User: The target is a bacterial sulfotransferase domain-containing protein.

Target sequence: MQMSESIIIVTGLPRSGTSMMMKMLQSGGMEVVIDNIRKADEDNPEGYYEFEKVKKLKEDASWLDGVEGKVVKMASMLLYDLPSDKNYRLIFMKRNLEEILLSQRKMLERNGAEDNIDDEEMRRLFSKHLEEIEGWLSGQQNLEVLYVDYNDMLKKPQENVRNLNGFLDNILDTDRMIKVVDASLYRNKKTGGITAQEKEPENVPESVKDDEKIKARLSELGYM

Starting minibinder: MARDLRLSPEQRRAFDEYYDGLRRVPGRRTGRRLSPEDAAYEATLFVLFYAMEGGEYPDLFARR

Here is the predicted structure of the unmutated complex.
Amino acid sequence: MQMSESIIIVTGLPRSGTSMMMKMLQSGGMEVVIDNIRKADEDNPEGYYEFEKVKKLKEDASWLDGVEGKVVKMASMLLYDLPSDKNYRLIFMKRNLEEILLSQRKMLERNGAEDNIDDEEMRRLFSKHLEEIEGWLSGQQNLEVLYVDYNDMLKKPQENVRNLNGFLDNILDTDRMIKVVDASLYRNKKTGGITAQEKEPENVPESVKDDEKIKARLSELGYM
Amino acid sequence: MARDLRLSPEQRRAFDEYYDGLRRVPGRRTGRRLSPEDAAYEATLFVLFYAMEGGEYPDLFARR
Repeated sequence: MQMSESIIIVTGLPRSGTSMMMKMLQSGGMEVVIDNIRKADEDNPEGYYEFEKVKKLKEDASWLDGVEGKVVKMASMLLYDLPSDKNYRLIFMKRNLEEILLSQRKMLERNGAEDNIDDEEMRRLFSKHLEEIEGWLSGQQNLEVLYVDYNDMLKKPQENVRNLNGFLDNILDTDRMIKVVDASLYRNKKTGGITAQEKEPENVPESVKDDEKIKARLSELGYM
Repeated sequence: MARDLRLSPEQRRAFDEYYDGLRRVPGRRTGRRLSPEDAAYEATLFVLFYAMEGGEYPDLFARR
């Protein structure tokens, strides 16, 4: 099935890098399905890349007609509502859940919003959701899924962008996509994203046995 | 589960509206109405996703 006959969906939990991926794909030459209602801000300097009709997918899926070969951003909880009579290629962004929760807290603080939702409960519910949606996706014959690790993309953009391009029939400008990734990495270092929590270096030396020690320590700290 | 969350009045209203819809309207994928437990779980996810995305809580079960 050619990409031109499939609908491309960038998905995942909120704050998992879906807007960066949308910008990458657009910069690489894909048409994006967006309405530009919500503008870029401090919480999402790359722009939100939203299409409001996505939020009403349960009610009205007719807009999916005519978007084959284009890309739309969709929250992972909405994937269950995709019509089964169309073909999709999903780019499912994966990110460490603790980083997602921290990104959410920073967003709430900047917007002056009170946070009534317990982080521990959010962690539990999102973990359950990820397990269930990933299991469900594996059983769907009309869906092709590429899982993309957010941090691995930042660390090894050339390799990951080539793999992504291969998933999309090798029609995209990989150099332009890599530039988007590099710009995102630069902003993260300046704003204190994941590096502000840096107890463990992101490029852990080649010792795989240190990986097991790191996992044990992260478990002690509540990351595992 | 849902009773362990401290929802704002707006979040509670969004939860209740979505939960009631899930209990009333058969799902597009399954053709079945969700049990109370499954509806509560999905309504909780709905509230959390939109709390993290920001913006208004949509009425996903708009009336005719």

Expert: All structures and outcomes discussed here are computed predictions, not measurements.

User: What does R to V at position 29 do?

Expert: The calculation is indifferent, so the starting design remains the reference. Valine keeps the target's Y80 but loses W136, and the binder shifts, suggesting that the W136 contact is dispensable here.

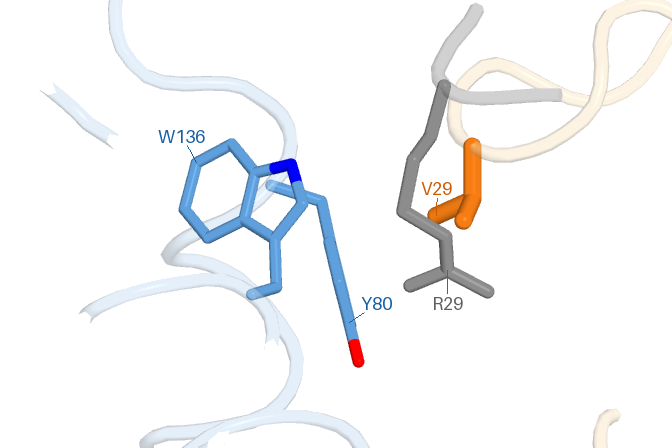
R to V at position 29 near Y80 and W136, with the old side chain gray, the new one orange and target residues blue. Here and below, any dashes link polar atoms that lie close in one sampled model; only those that persist from model to model count as bonds in the text.

User: And Y to W at position 50?

Expert: It is neither favored nor disfavored, and the reference stays. Although the pose moves, either ring rests against the target's K55 from the binder's second helix.

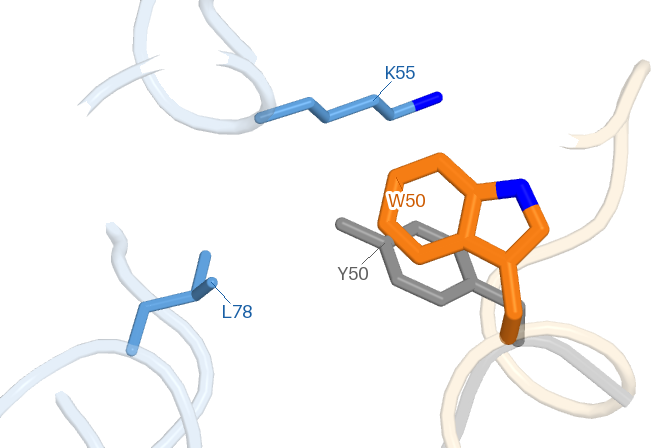
Y to W at position 50, with target K55 and L78.

User: What about M to Q at position 1, E to L at 42 and E to Y at 53?

Expert: This step is strongly disfavored and is dropped. No reliable pose emerges. In the reference, binder E42 forms a salt bridge with target K58, while E53 meets target P14 and R38. Disturbing these probably matters more than changing the peripheral M1, but the effects cannot be separated.

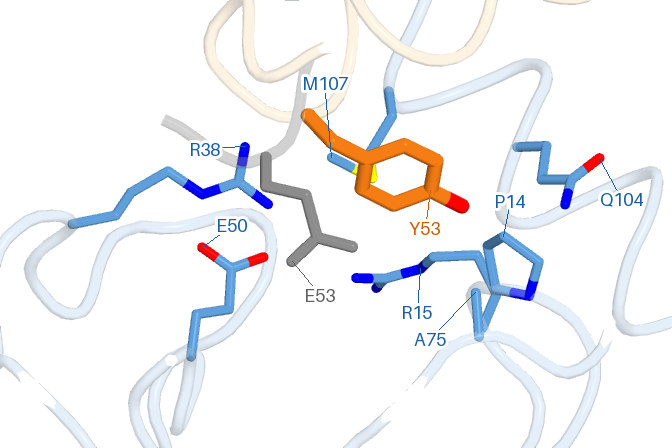
E to Y at position 53, with target P14, R38 and E50.

User: How do S to T at position 8, D to R at 38 and D to S at 59 fare?

Expert: The calculation favors them, making this the new reference. The binder shifts, and its R38 pairs with target E132 despite the nearby positive K128, whereas aspartate had no stable partner. T8 still only grazes the target, and S59 makes no lasting contact. The salt bridge is a plausible contributor, though it is not isolated.

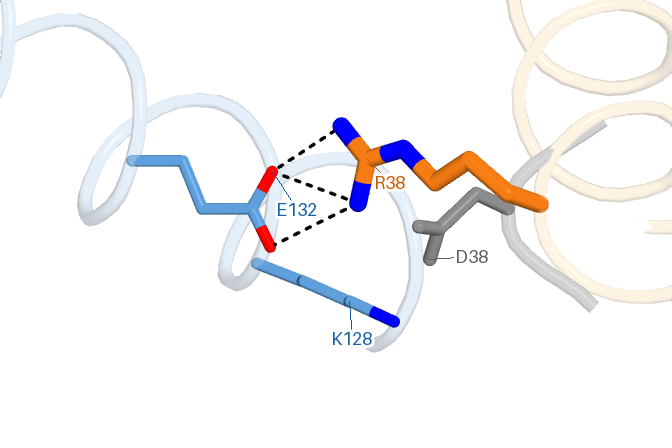
D to R at position 38, with target K128 and E132.

User: Next, G to R at position 27 with T to A at 44?

Expert: The pair is favored and joins the reference. Alanine settles against target L125, which threonine only brushed, and it generally suits a helix better. Loop position 27 has no steady partner before or after. Either edit could be responsible.

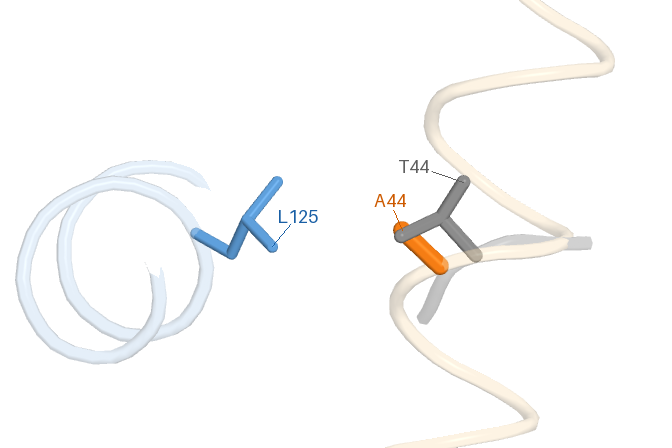
T to A at position 44, beside target L125.

User: What happens with R to D at position 28?

Expert: The calculation has no real preference, so R28 stays. Aspartate gives up a hydrogen bond to the backbone of target K58, apparently at little cost.

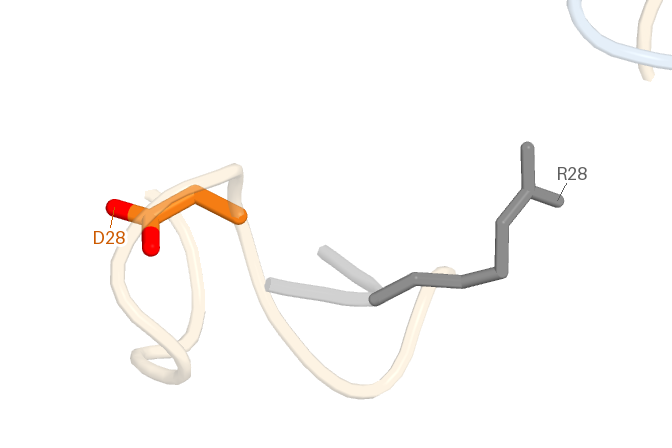
R to D at position 28, with no target residue near enough to draw.

User: And R to Y at position 6 with F to R at 49?

Expert: That combination is heavily disfavored and is set aside. The binder cannot be placed with confidence. R6 only skims the target in the reference, but F49 sits among target L13, P14, A75, M77, F126 and H129. Putting a charge into that largely nonpolar pocket is the likelier problem.

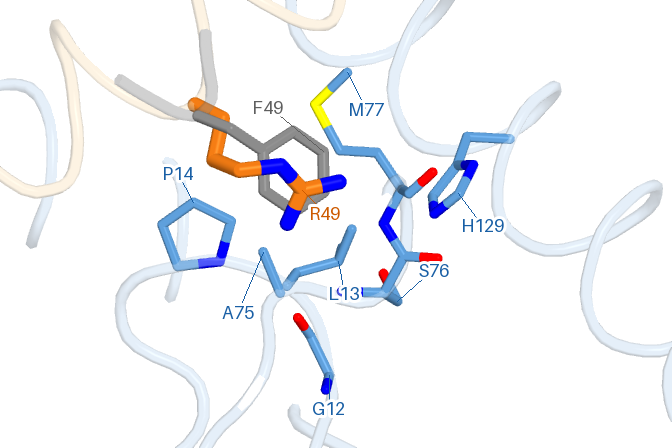
F to R at position 49, overlaid on the earlier pose near target L13, P14 and M77.

User: What of A to Y at position 44 and L to R at 60?

Expert: The calculation disfavors them, so neither is kept. Tyrosine still touches target L125, while arginine trades leucine's packing on target K55 for a salt bridge with D81, close to the positive K58. The binder moves and loses packing elsewhere, perhaps through bulk at 44 or repulsion at 60.

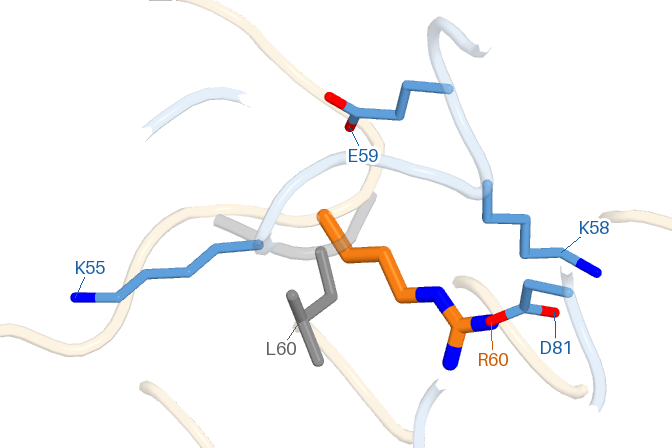
L to R at position 60, with target K55, K58 and D81.

User: How about R to M at position 29, L to S at 45 and L to H at 60?

Expert: They are disfavored by a wide margin, and the reference holds. In a shifted pose, methionine gains contacts around target Y80 and W136. However, serine loses leucine's packing on target L125 and H129, and histidine leaves K55. The loop's gains may be unable to offset a thinner hydrophobic face on the helix.

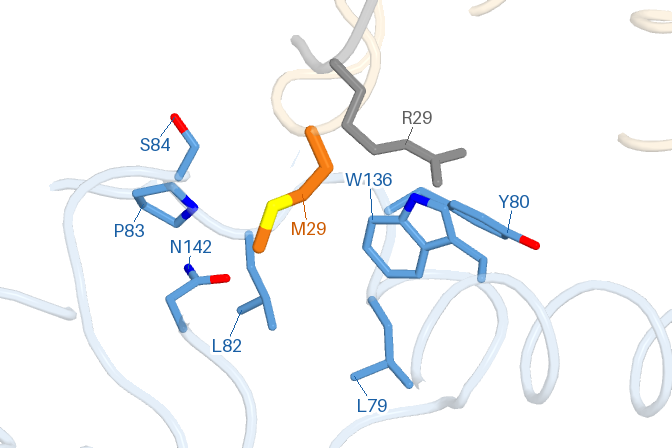
R to M at position 29, with target Y80, L82, S84 and W136.

User: What does M to L at position 52 do?

Expert: This edit is favored by the calculation and enters the reference. Methionine lay against target Q104 and L108; leucine keeps Q104 and reaches P14, M122 and F126. Its branched shape seems to fit this nonpolar patch better, although contacts elsewhere also rearrange.

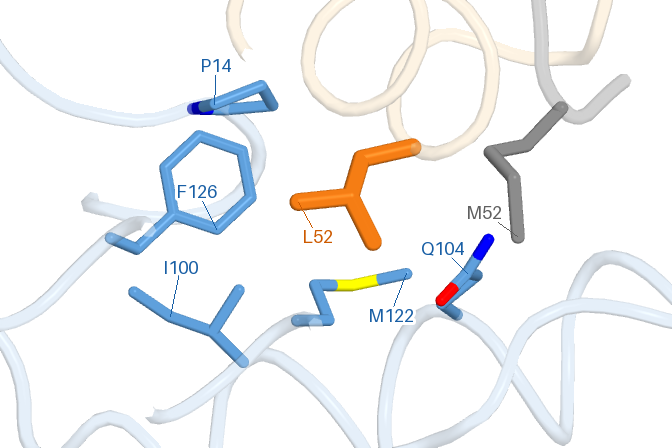
M to L at position 52, with target P14, Q104, M122 and F126.

User: And V to R at position 25?

Expert: It is disfavored, so valine remains. Arginine adds a salt bridge to valine's contact with target E59, but binder R24 loses its own bridge to that residue. With loop contacts to target Y80 and D81 also gone, the exchange looks like a net loss.

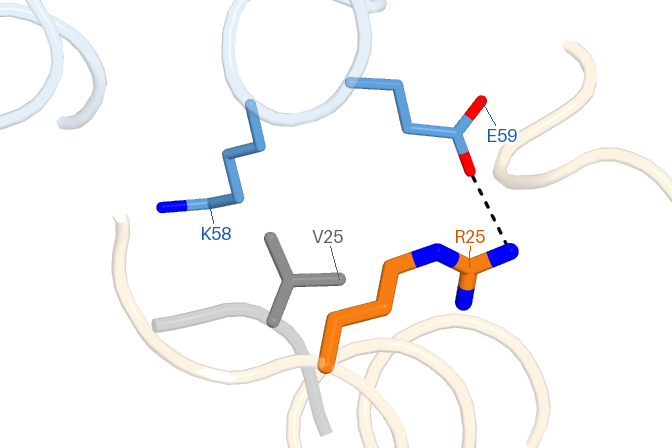
V to R at position 25, with target K58 and E59.

User: What about R to E at position 28 with F to E at 49?

Expert: The calculation strongly disfavors this step, and it is discarded. No dependable pose remains. Binder R28 had contacts around target K58 and D81, but an acid was tolerated there in an earlier reference. Suspicion therefore falls mainly on placing a charge in F49's hydrophobic pocket.

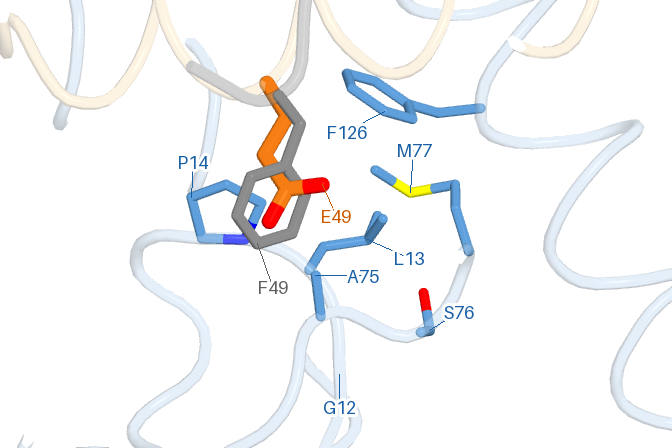
F to E at position 49, overlaid on the earlier pose near target L13, P14 and M77.

User: How does P to A at position 58 fare?

Expert: Alanine is disfavored, and proline stays. Its contact with target K55 disappears, as do loop contacts with target Y80 and D81. Proline's rigid ring may supply both packing and a defined loop shape.

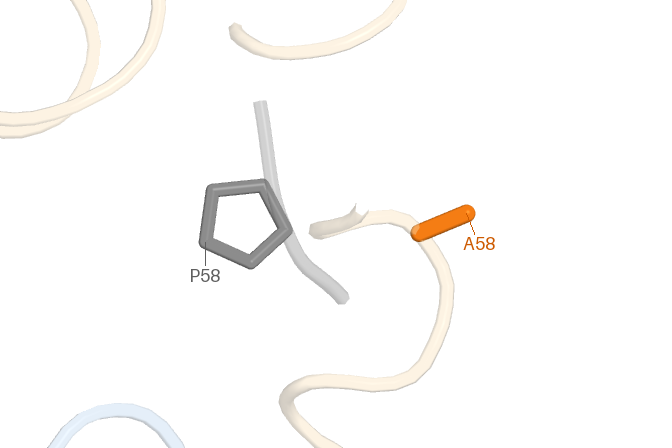
P to A at position 58, with no target residue in drawing range.

User: And L to Y at position 5 with Q to L at 11?

Expert: Together they are sharply disfavored, leaving the reference unchanged. Tyrosine swaps target L125 for I117 and hydrogen-bonds to E121, while L11 rests more closely on target N116. Binder L52 loses target M122 and R28 loses contacts with D81, but these changes do not readily explain so large a drop.

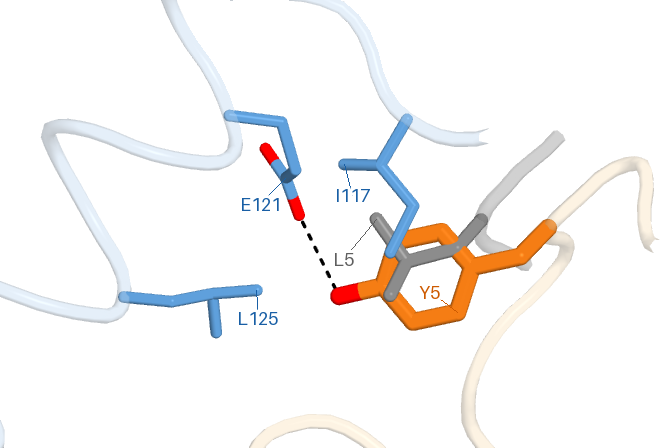
L to Y at position 5, with target I117, E121 and L125.

User: What about R to K at position 24 and F to W at 49?

Expert: The calculation disfavors the pair, so it is not adopted. Lysine loses arginine's salt bridge with target E59. Tryptophan keeps phenylalanine's partners and adds target G12, S76 and F126, yet more contact need not mean a better fit. Crowding or the lost bridge could account for the result.

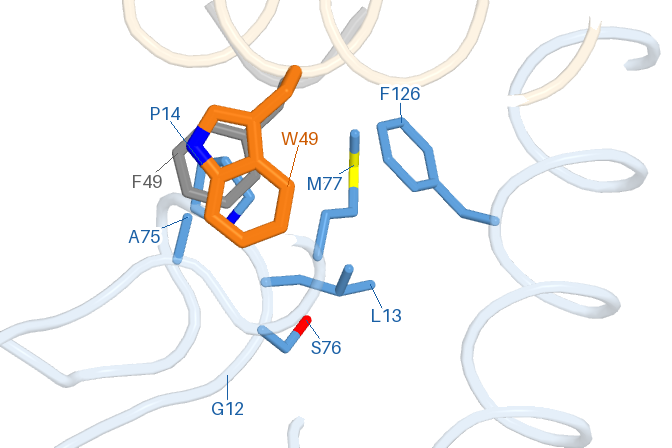
F to W at position 49, with target G12, L13, P14, M77 and F126.

User: Which design is best overall, and what does this target want?

Expert: The best is the current reference, strongly favored over the start. It carries T8, R27, R38, A44, L52 and S59.

Its sequence: MARDLRLTPEQRRAFDEYYDGLRRVPRRRTGRRLSPERAAYEAALFVLFYALEGGEYPSLFARR

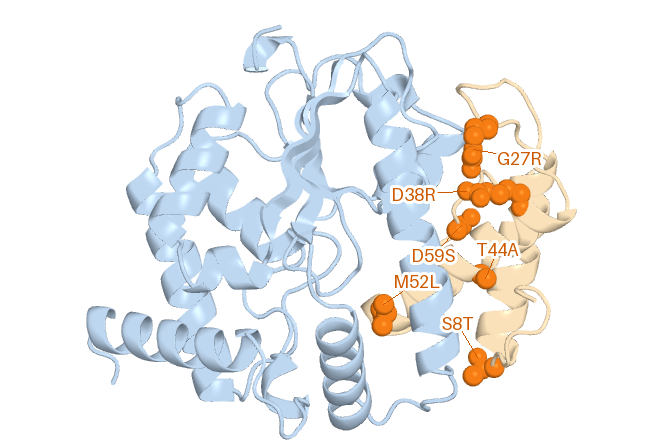
The final complex, with the target pale blue, the binder pale orange and side chains that differ from the start as orange spheres.

The predictions favor a hydrophobic face on the binder's second helix. Y41, L45 and L48 cover the target's surface around L125 and F126, while F46 and F49 meet target M77. Leucine is preferred to methionine at 52, the only gain traced to a single edit.

Around that core, the favored design pairs binder R38 with target E132 and binder R24 with target E59. It has a small alanine at 44, valine at 25, and P58 and L60 against target K55. Positions 28, 29 and 50 tolerate the single edits tried.

The predictions argue against arginine at 25 and alanine at 58. Less directly, since these come in combination with other edits, they also discourage charge or extra bulk at 49, a small polar residue at 45, and replacing E42 and E53 together.